# An antibody Fv against a clostridial membrane protein

We began with an antibody Fv modelled across the strands and a neighbouring helix of its target, a putative membrane protein from Clostridia.

The target: MSEVSSIGDILAVIVLEEAKSKVAGGAPIFIVWDREEQEKLALLLSRILKAMAHDLENGVFILTRH

The starting design: VH: QVQLQESGPGLVKPSETLSLTCTVSGGSSSGTIYNYGWIRQPPGKGLEWIGSILLGELTHYNPSLKSRVTISVDTSKNQFSLKMNSMTAADTAVYYCARHDIPLTGGSSFLVIPGFDYWGQGTLVTVSS VL: QSALTQPPSVSGAPGQRVAISCTGSSANIGAGNPVHWYQQLPRTAPKLLIYGNSNRPSGVPDRFSGSQSGTSASLVITGLQPEDEADYFCQSLDSSLRASVFGTGTKVTVL

Predicted starting complex, target first:
């Protein structure tokens, strides 16, 4: 699938604990307790990985290479 | 190869603040990200997680201790520290610092508070007048 | 009261098999949170023995194995050796407490 081929650019996933069953795959998955923690980690990982964070609006953030 | 060493006072008076430092040495990439925690063990008893700092910034504390605990990092010295206010005799324990295992290869997932793959030797802290 | 309960002690003769249970709940092991195991020799720091339910770190003999089912986990020691006499702790995340929790601990005695 063409959307699956762009997953090669996904560097990390940040998921709320209640949404952890929605994610699987090859990128590192960070499970957090709440939205405040999710946003804090997204900012941190964006700096470390030189990445952009995207909110999927289902409890999942993904980080992609800019 | 990663080594952790606790340092700080072995004796603390009641109501005072405990301050411990953990110095990290070894390891090939230790200068970028810190994933460490503090655990204590009262004499003859089990292990109690105090708190952790992940990725050098994200702190989590045991809810029963949260009001009096602060964990911080000094990346320039490869050190992280524990401060615990209002010490009582019930806080007498061996205090360990330890490293979290974060498997970062593809297909990995980890919880906010993963397990501990390297531990310091521990330091006994006695709370006594 | 502990979120992860272990038998206080187990014993076996050299060469025998012993098993240590770690009984949790739907809030921790049953929530899909991995279980780690630690060995603590007398007067020493704990050492990671099993991580992520069943994985052995480098240097841990294959006579140590871990498993998880439902709300419980198990550590099995086969070919029991005198040096295995120690305290053993399980650990997992408890999602309702939002805390890392250790099991109550099990003393293994080699007869």
């Amino acid at each position: 699938m063409s959307e699956v081929s762009s997953i090669g650019d996904i560097l990390a996933v940040i998921v709320l604990e209640e949404a952890k069953s929605k994610v699987a795959g090859g990128a590192p998955i960070f499970i957090v307790w709440d939205r405040e923690e999710q946003e804090k980690l997204a900012l941190l990982l964006s700096r470390i990985l030189k990445a952009m964070a995207h909110d999927l609006e289902n409890g999942v953030f993904i980080l992609t290479r800019h | 190869q990663v080594q952790l060493q606790e340092s700080g006072p072995g004796l603390v008076k009641p109501s005072e603040t405990l301050s411990l430092t953990c110095t990290v040495s070894g390891g090939s990439s230790s200068g970028t990200i810190y994933n460490y925690g503090w655990i204590r063990q009262p004499p003859g008893k089990g292990l109690e997680w105090i708190g952790s700092i992940l990725l050098g910034e994200l702190t989590h504390y045991n809810p029963s201790l949260k009001s009096r605990v602060t964990i911080s990092v000094d990346t320039s010295k490869n050190q992280f520290s524990l401060k615990m206010n209002s010490m009582t005799a019930a806080d007498t324990a061996v205090y360990y610092c330890a490293r979290h295992d974060i498997p970062l290869t593809g297909g990995s997932s980890f919880l906010v508070i993963p397990g501990f793959d390297y531990w310091g030797q521990g330091t006994l802290v006695t709370v006594s007048s | 009261q502990s979120a992860l309960t272990q038998p206080p002690s187990v014993s076996g003769a050299p060469g025998q098999r012993v098993a240590i249970s770690c009984t949790g709940s739907s809030a921790n092991i049953g929530a899909g949170n991995p279980v780690h195991w630690y060995q603590q020799l007398p007067r020493t720091a704990p050492k990671l023995l099993i991580y992520g339910n069943s994985n052995r770190p480098s240097g841990v003999p294959d006579r140590f194995s871990g498993s998880q089912s439902g709300t419980s986990a198990s550590l099995v020691i086969t070919g029991l050796q005198p040096e295995d006499e120690a305290d053993y702790f399980c650990q997992s995340l408890d999602s309702s407490l939002r805390a890392s929790v250790f099991g109550t601990g099990t003393k293994v005695t080699v007869l």

Binder residues carry HC or LC, for heavy or light chain, and are numbered sequentially along each; all others are the target's. The third HC loop paired backbone to backbone with Ile29 and Ile31, the second lay along the helix, and the LC met Glu17, Lys20 and Trp33. Every structure and outcome here came from computation, not from an assay.

## HC phenylalanine 110 to tryptophan

With this tryptophan in place, predicted binding was about the same as for the template, our best design so far. The phenylalanine had touched Phe30 and made backbone hydrogen bonds to Ile29 and Ile31. Tryptophan traded those for packing against Lys20 and Ile31, perhaps an even exchange. We kept the template.

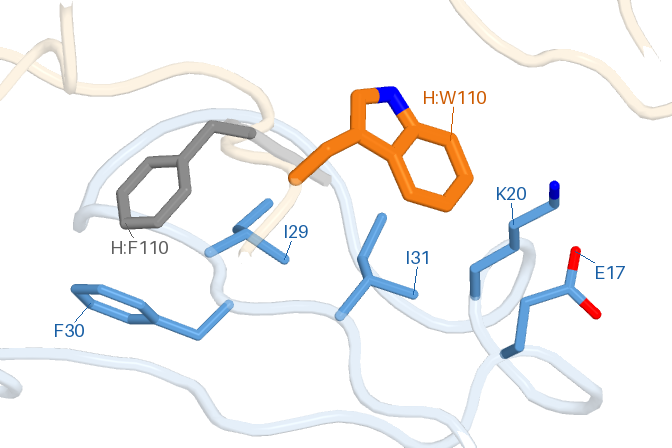
HC phenylalanine 110 (gray) to tryptophan (orange), with target Lys20, Ile29, Phe30 and Ile31 (blue). Throughout, dashed lines are the polar contacts of just the one model drawn; some don't hold up in repeat predictions, and the text doesn't count them.

## HC glutamate 57 to phenylalanine, HC leucine 58 to isoleucine, LC arginine 98 to glutamate

So, this variant versus the template: it was predicted to bind more weakly. The original residues had supplied a salt bridge to Arg47 and packing against the helix and Trp33. The variant could not be placed reliably, so its contacts offered no explanation.

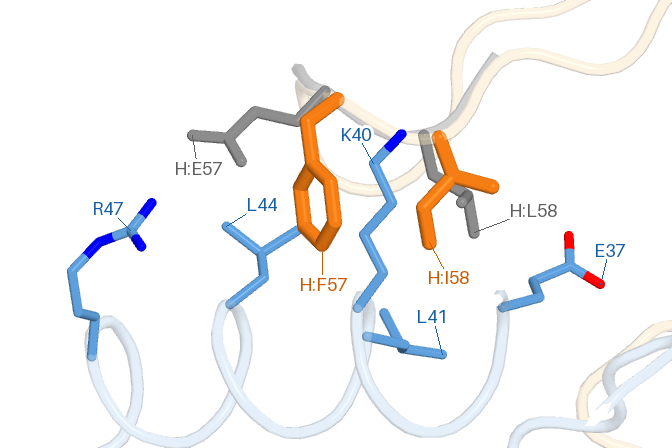
HC Phe57 and Ile58 overlaid on the template's pose, near target Lys40, Leu44 and Arg47.

## HC leucine 104 to arginine, HC serine 109 to aspartate, LC serine 95 to tyrosine

This form was expected to grip less tightly. LC Ser95 had hydrogen-bonded to Glu17, while the HC pair had grazed Pro28 and Ile29. Charges may have suited those nonpolar neighbours poorly, but the new pose was uncertain.

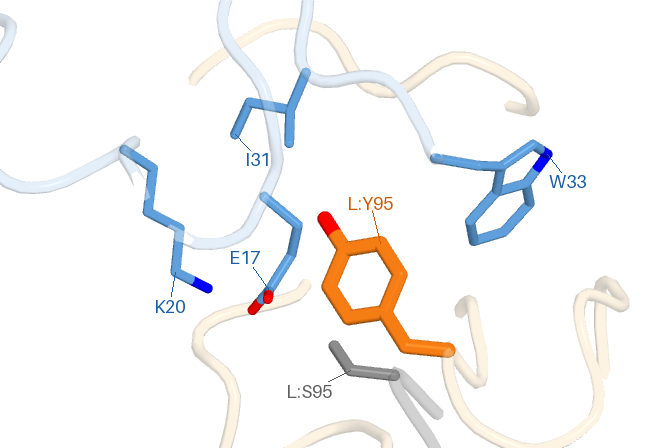
LC serine 95 to tyrosine, near target Glu17 and Trp33.

## HC phenylalanine 110 to tryptophan, HC valine 112 to tryptophan, LC glycine 32 to tyrosine

Where these substitutions were made, computed affinity climbed, giving us a new template. HC Trp112 kept valine's contacts with Ile31 and Val32 and also reached Trp33. HC Trp110 again met Lys20 and Ile31, and LC Tyr32 found no steady partner. Elsewhere, the second HC loop gained helix contacts. Since HC Trp110 alone had been neutral, the gain probably needed at least one companion.

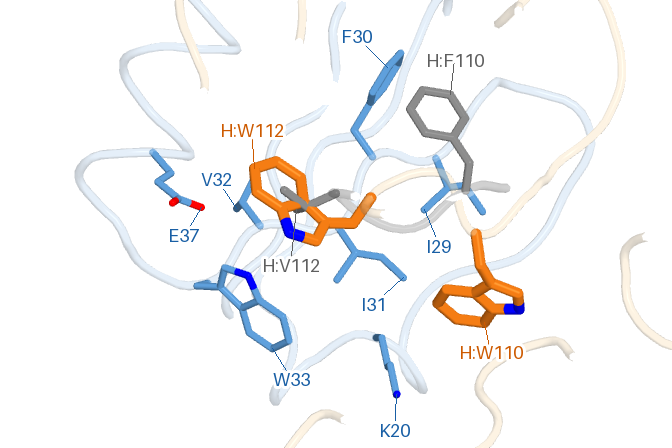
The new HC Trp110 and Trp112, near target Lys20, Ile31 and Trp33.

## HC isoleucine 33 to phenylalanine, HC serine 109 to aspartate, LC aspartate 94 to leucine

With these in place, modelled binding was far weaker than the template's. HC Ile33 had rested against Leu45, and the other two had made only glancing contact. No dependable pose emerged to reveal the cause.

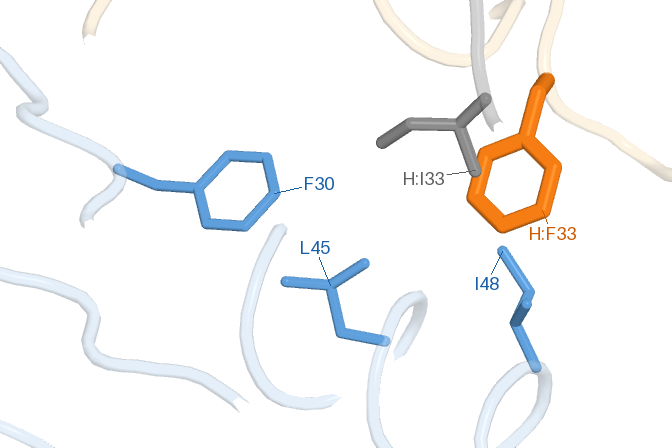
HC isoleucine 33 to phenylalanine, near target Phe30, Leu45 and Ile48.

## HC histidine 60 to asparagine, isoleucine 102 to leucine, tryptophan 112 to valine

This variant versus the template: predicted binding was about equal, so the template stayed. The hydrogen bond from HC position 60 moved from Glu37 to Trp33, HC Leu102 loosened against Phe30, and HC Val112 held only Ile31. That suggested HC Trp112 was not essential.

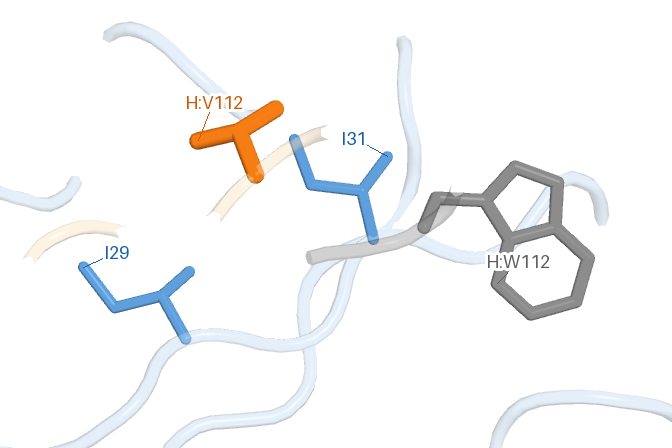
HC tryptophan 112 to valine, with the template overlaid on the new pose, near target Ile29 and Ile31.

## HC glutamate 57 to arginine, isoleucine 102 to arginine, glycine 106 to tyrosine

This form was predicted to grip far less tightly. HC Glu57 had paired with Lys40, HC Ile102 had leaned on Phe30, and HC Gly106 had brushed Gly26 and Pro28. Arginine plausibly suited neither the lysine nor the nonpolar patch, though the pose was too uncertain to tell.

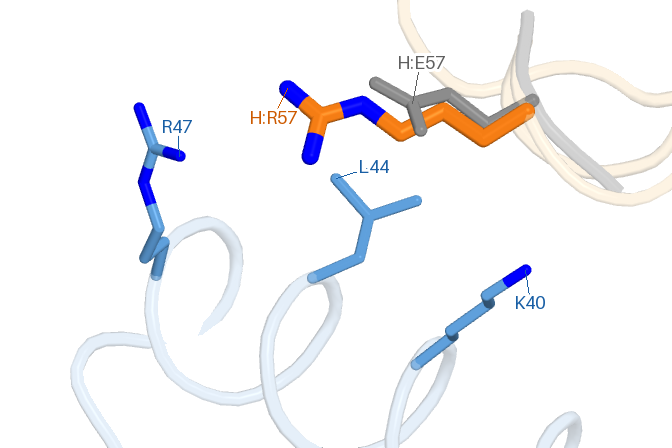
HC glutamate 57 to arginine, near target Lys40, Leu44 and Arg47.

## HC asparagine 35 to glutamate, HC glutamate 57 to valine, LC proline 34 to valine

Where these were made, predicted affinity rose, and we carried all three forward. HC Val57 replaced the Lys40 salt bridge with packing; the other two positions had no steady contact before or after. LC Tyr32 now engaged Glu17 and Lys20, although its neighbours' hydrogen bonds to Lys20 disappeared and HC Trp112 left Trp33. Removing proline may have let that LC loop resettle, but no variant isolated this.

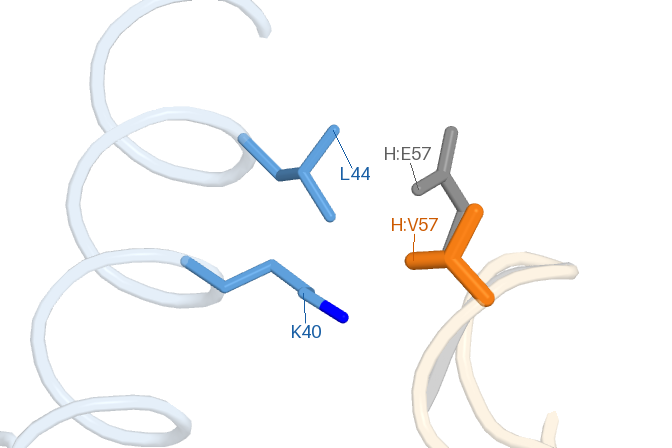
HC glutamate 57 to valine, near target Lys40 and Leu44.

## HC leucine 58 to asparagine

With asparagine in place, computed binding was weaker than the template's. Leucine had nestled against Glu37, Lys40 and Leu41, whereas asparagine only skimmed the first two. Even charged residues have nonpolar stems, which leucine probably covered better.

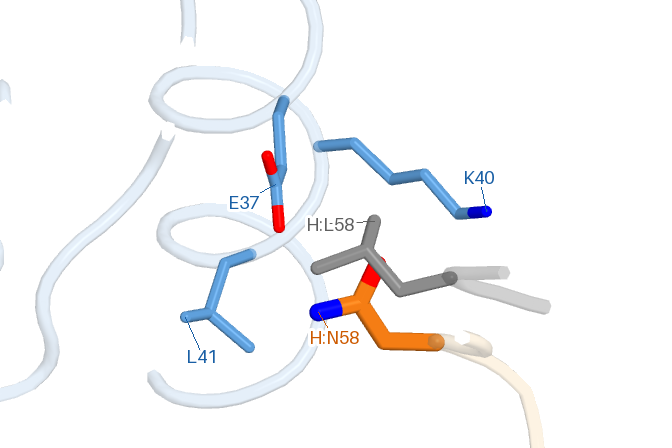
HC leucine 58 to asparagine, near target Glu37, Lys40 and Leu41.

## HC leucine 58 to proline, threonine 59 to phenylalanine, glycine 106 to leucine

So, this variant versus the template: far weaker predicted binding. HC Pro58 exchanged leucine's packing for a backbone hydrogen bond to Lys40, HC Phe59 reached Leu41, and HC Leu106 found no lasting contact. The new contacts apparently could not replace leucine's fit.

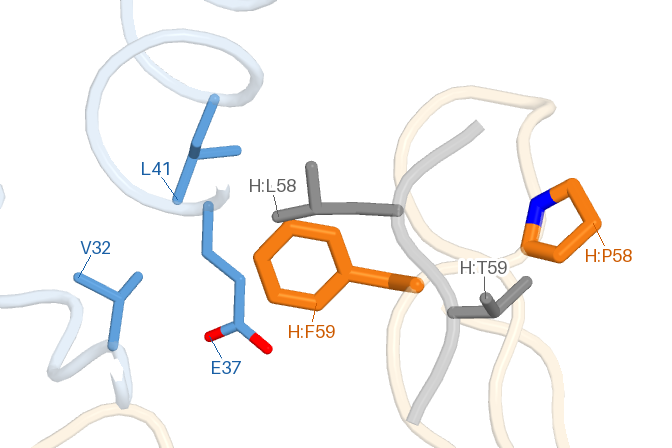
HC Pro58 and Phe59, with the template overlaid on the new pose, near target Glu37 and Leu41.

## HC leucine 104 to tyrosine

The tyrosine form was expected to grip less tightly. Leucine had bridged Phe30 and Leu49. Tyrosine kept only Leu49, and HC Ile33 also lost Phe30. The longer, flatter ring probably fitted this hydrophobic patch less well.

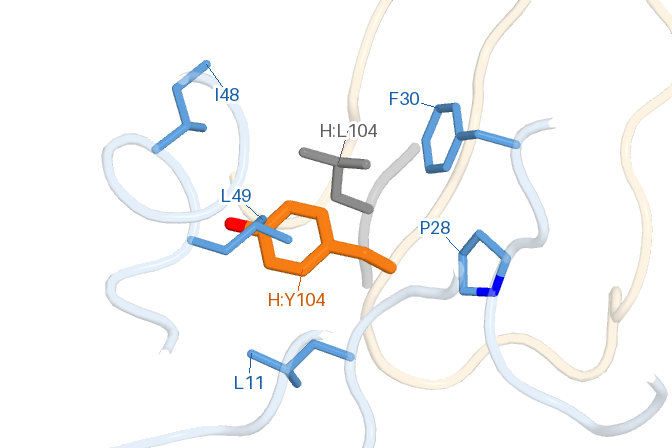
HC leucine 104 to tyrosine, near target Phe30 and Leu49.

## HC serine 109 to proline, HC leucine 111 to isoleucine, LC arginine 98 to lysine

Where these were made, modelled affinity was essentially preserved, and the template stood. HC Pro109, like serine, grazed Gly26. HC Ile111 lost Ile29 but kept Ile31, and LC Lys98, another long cation, still lay against Trp33.

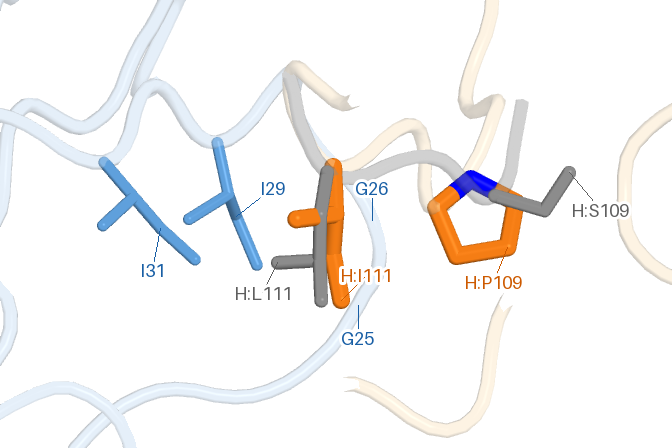
The new HC Pro109 and Ile111, near target Gly26, Ile29 and Ile31.

## HC leucine 55 to glycine

With glycine in place, predicted binding was stronger, and this became the template. Leucine had contacted Leu44 and Ile48, while glycine scarcely reached Leu44. HC Ile33, however, gained Leu45 and Ile48. Removing a side chain may have let the neighbouring loop settle onto the helix.

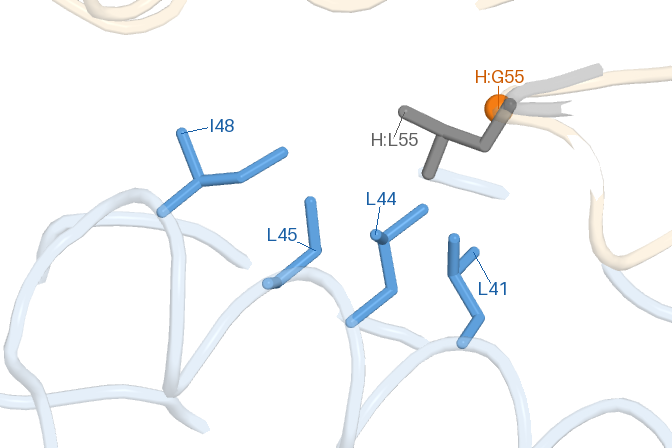
HC leucine 55 to glycine, near target Leu44, Leu45 and Ile48.

## HC tyrosine 36 to aspartate, histidine 60 to tyrosine, serine 109 to aspartate

Against the template, this variant was computed to bind far more weakly. HC Tyr60 kept histidine's packing but lost its hydrogen bond to Glu37, and HC Asp109 lost serine's bond to the Gly26 backbone. HC position 36 made no steady contact either way, though aspartate might have disturbed the antibody's own packing.

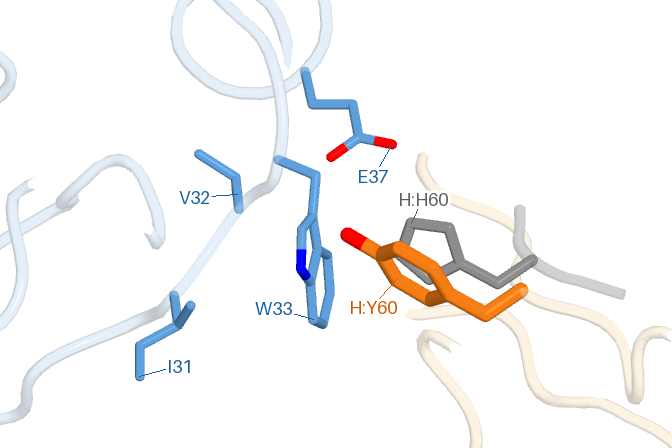
HC histidine 60 to tyrosine, near target Trp33 and Glu37.

## HC glycine 31 to serine, leucine 54 to proline, leucine 58 to valine

This form gripped far less tightly in the prediction. HC Ser31 lost a faint contact with Ile48, HC Pro54 lost Leu41, and HC Val58 retained only Glu37. Uncovering Leu41 at both leucine positions was a plausible cause.

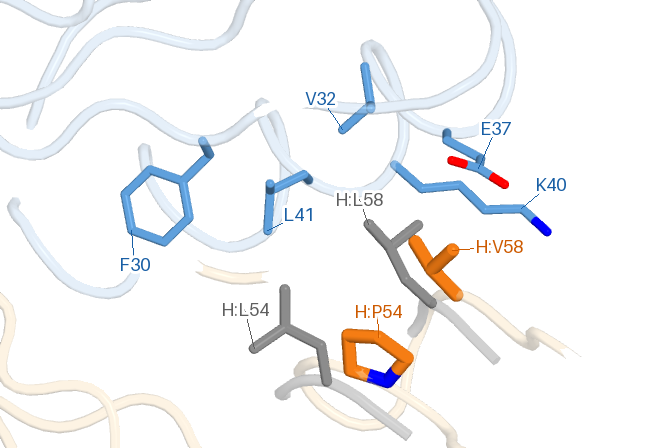
The new HC Pro54 and Val58, near target Glu37, Lys40 and Leu41.

## HC isoleucine 102 to tyrosine, HC tryptophan 110 to phenylalanine, LC tyrosine 32 to phenylalanine

Where these were made, predicted affinity held about level, and we kept the template. HC Tyr102 still met Phe30, while HC Phe110 largely withdrew from the strand. LC Phe32 lost the hydrogen bond to Glu17 but added Trp33, so fresh packing may have offset the losses.

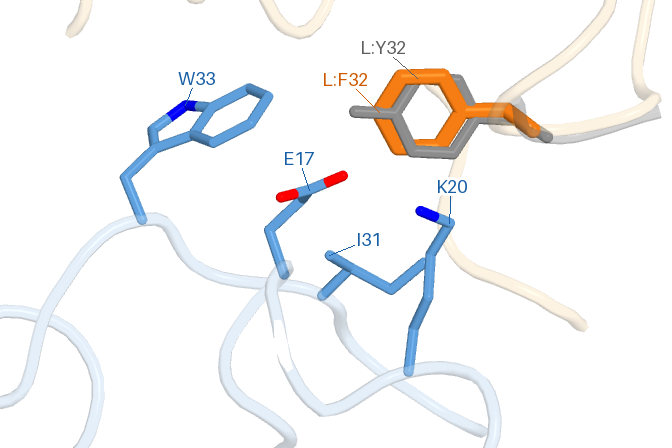
LC tyrosine 32 to phenylalanine, near target Glu17, Lys20 and Trp33.

## HC leucine 54 to glutamate, glycine 55 to aspartate, leucine 111 to isoleucine

With these in place, modelled binding was far weaker than the template's. HC Glu54 lost Leu41, HC Asp55 remained at the edge of Leu44, and HC Ile111 kept Ile29 but lost Ile31. That isoleucine had been tolerated earlier, so acids beside the hydrophobic helix face were the likelier problem.

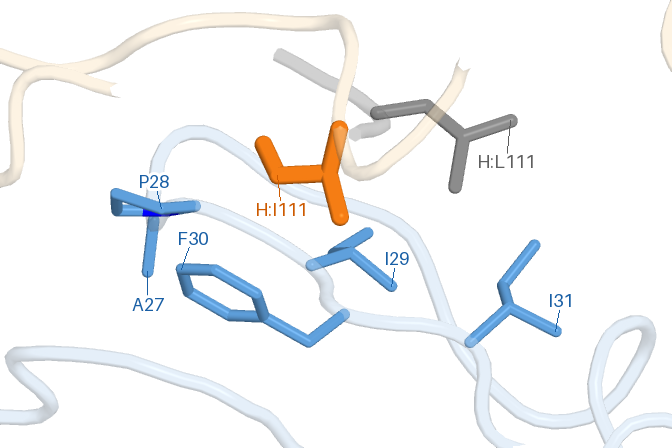
HC leucine 111 to isoleucine, near target Ile29 and Ile31.

## The final design and what the predictions favored

The best design was the HC Gly55 variant, predicted to bind far more strongly than the start. It also carried HC Glu35, Val57, Trp110 and Trp112, and LC Tyr32 and Val34.

Its sequence: VH: QVQLQESGPGLVKPSETLSLTCTVSGGSSSGTIYEYGWIRQPPGKGLEWIGSILGGVLTHYNPSLKSRVTISVDTSKNQFSLKMNSMTAADTAVYYCARHDIPLTGGSSWLWIPGFDYWGQGTLVTVSS VL: QSALTQPPSVSGAPGQRVAISCTGSSANIGAYNVVHWYQQLPRTAPKLLIYGNSNRPSGVPDRFSGSQSGTSASLVITGLQPEDEADYFCQSLDSSLRASVFGTGTKVTVL

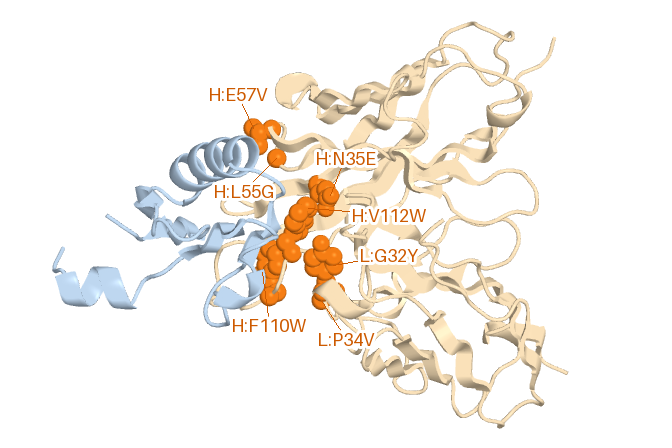
The final complex, with the target pale blue, the binder pale orange and substituted side chains as orange spheres.

In this confidently modelled interface, the predictions favored aliphatic cover for the helix: HC Leu54 and Leu58 on Leu41, HC Ile33 on Leu45 and Ile48, and HC Leu104 between Phe30 and Leu49, with glycine preferred to leucine at HC position 55. Along the strand, they favored hydrophobic residues at HC positions 102 and 110 to 112, with backbone pairing to Ile29. An aromatic at LC position 32 covered Glu17 and Lys20, the third LC loop met Trp33, and HC His60 and Ser109 hydrogen-bonded to Glu37 and Gly26.

The clearest things to avoid were asparagine at HC position 58 and tyrosine at HC position 104, each tested alone. The predictions also disfavored aspartate at HC position 109, prolines at HC positions 54 and 58, and new charges against the hydrophobic surfaces, although those lessons came only from combined substitutions.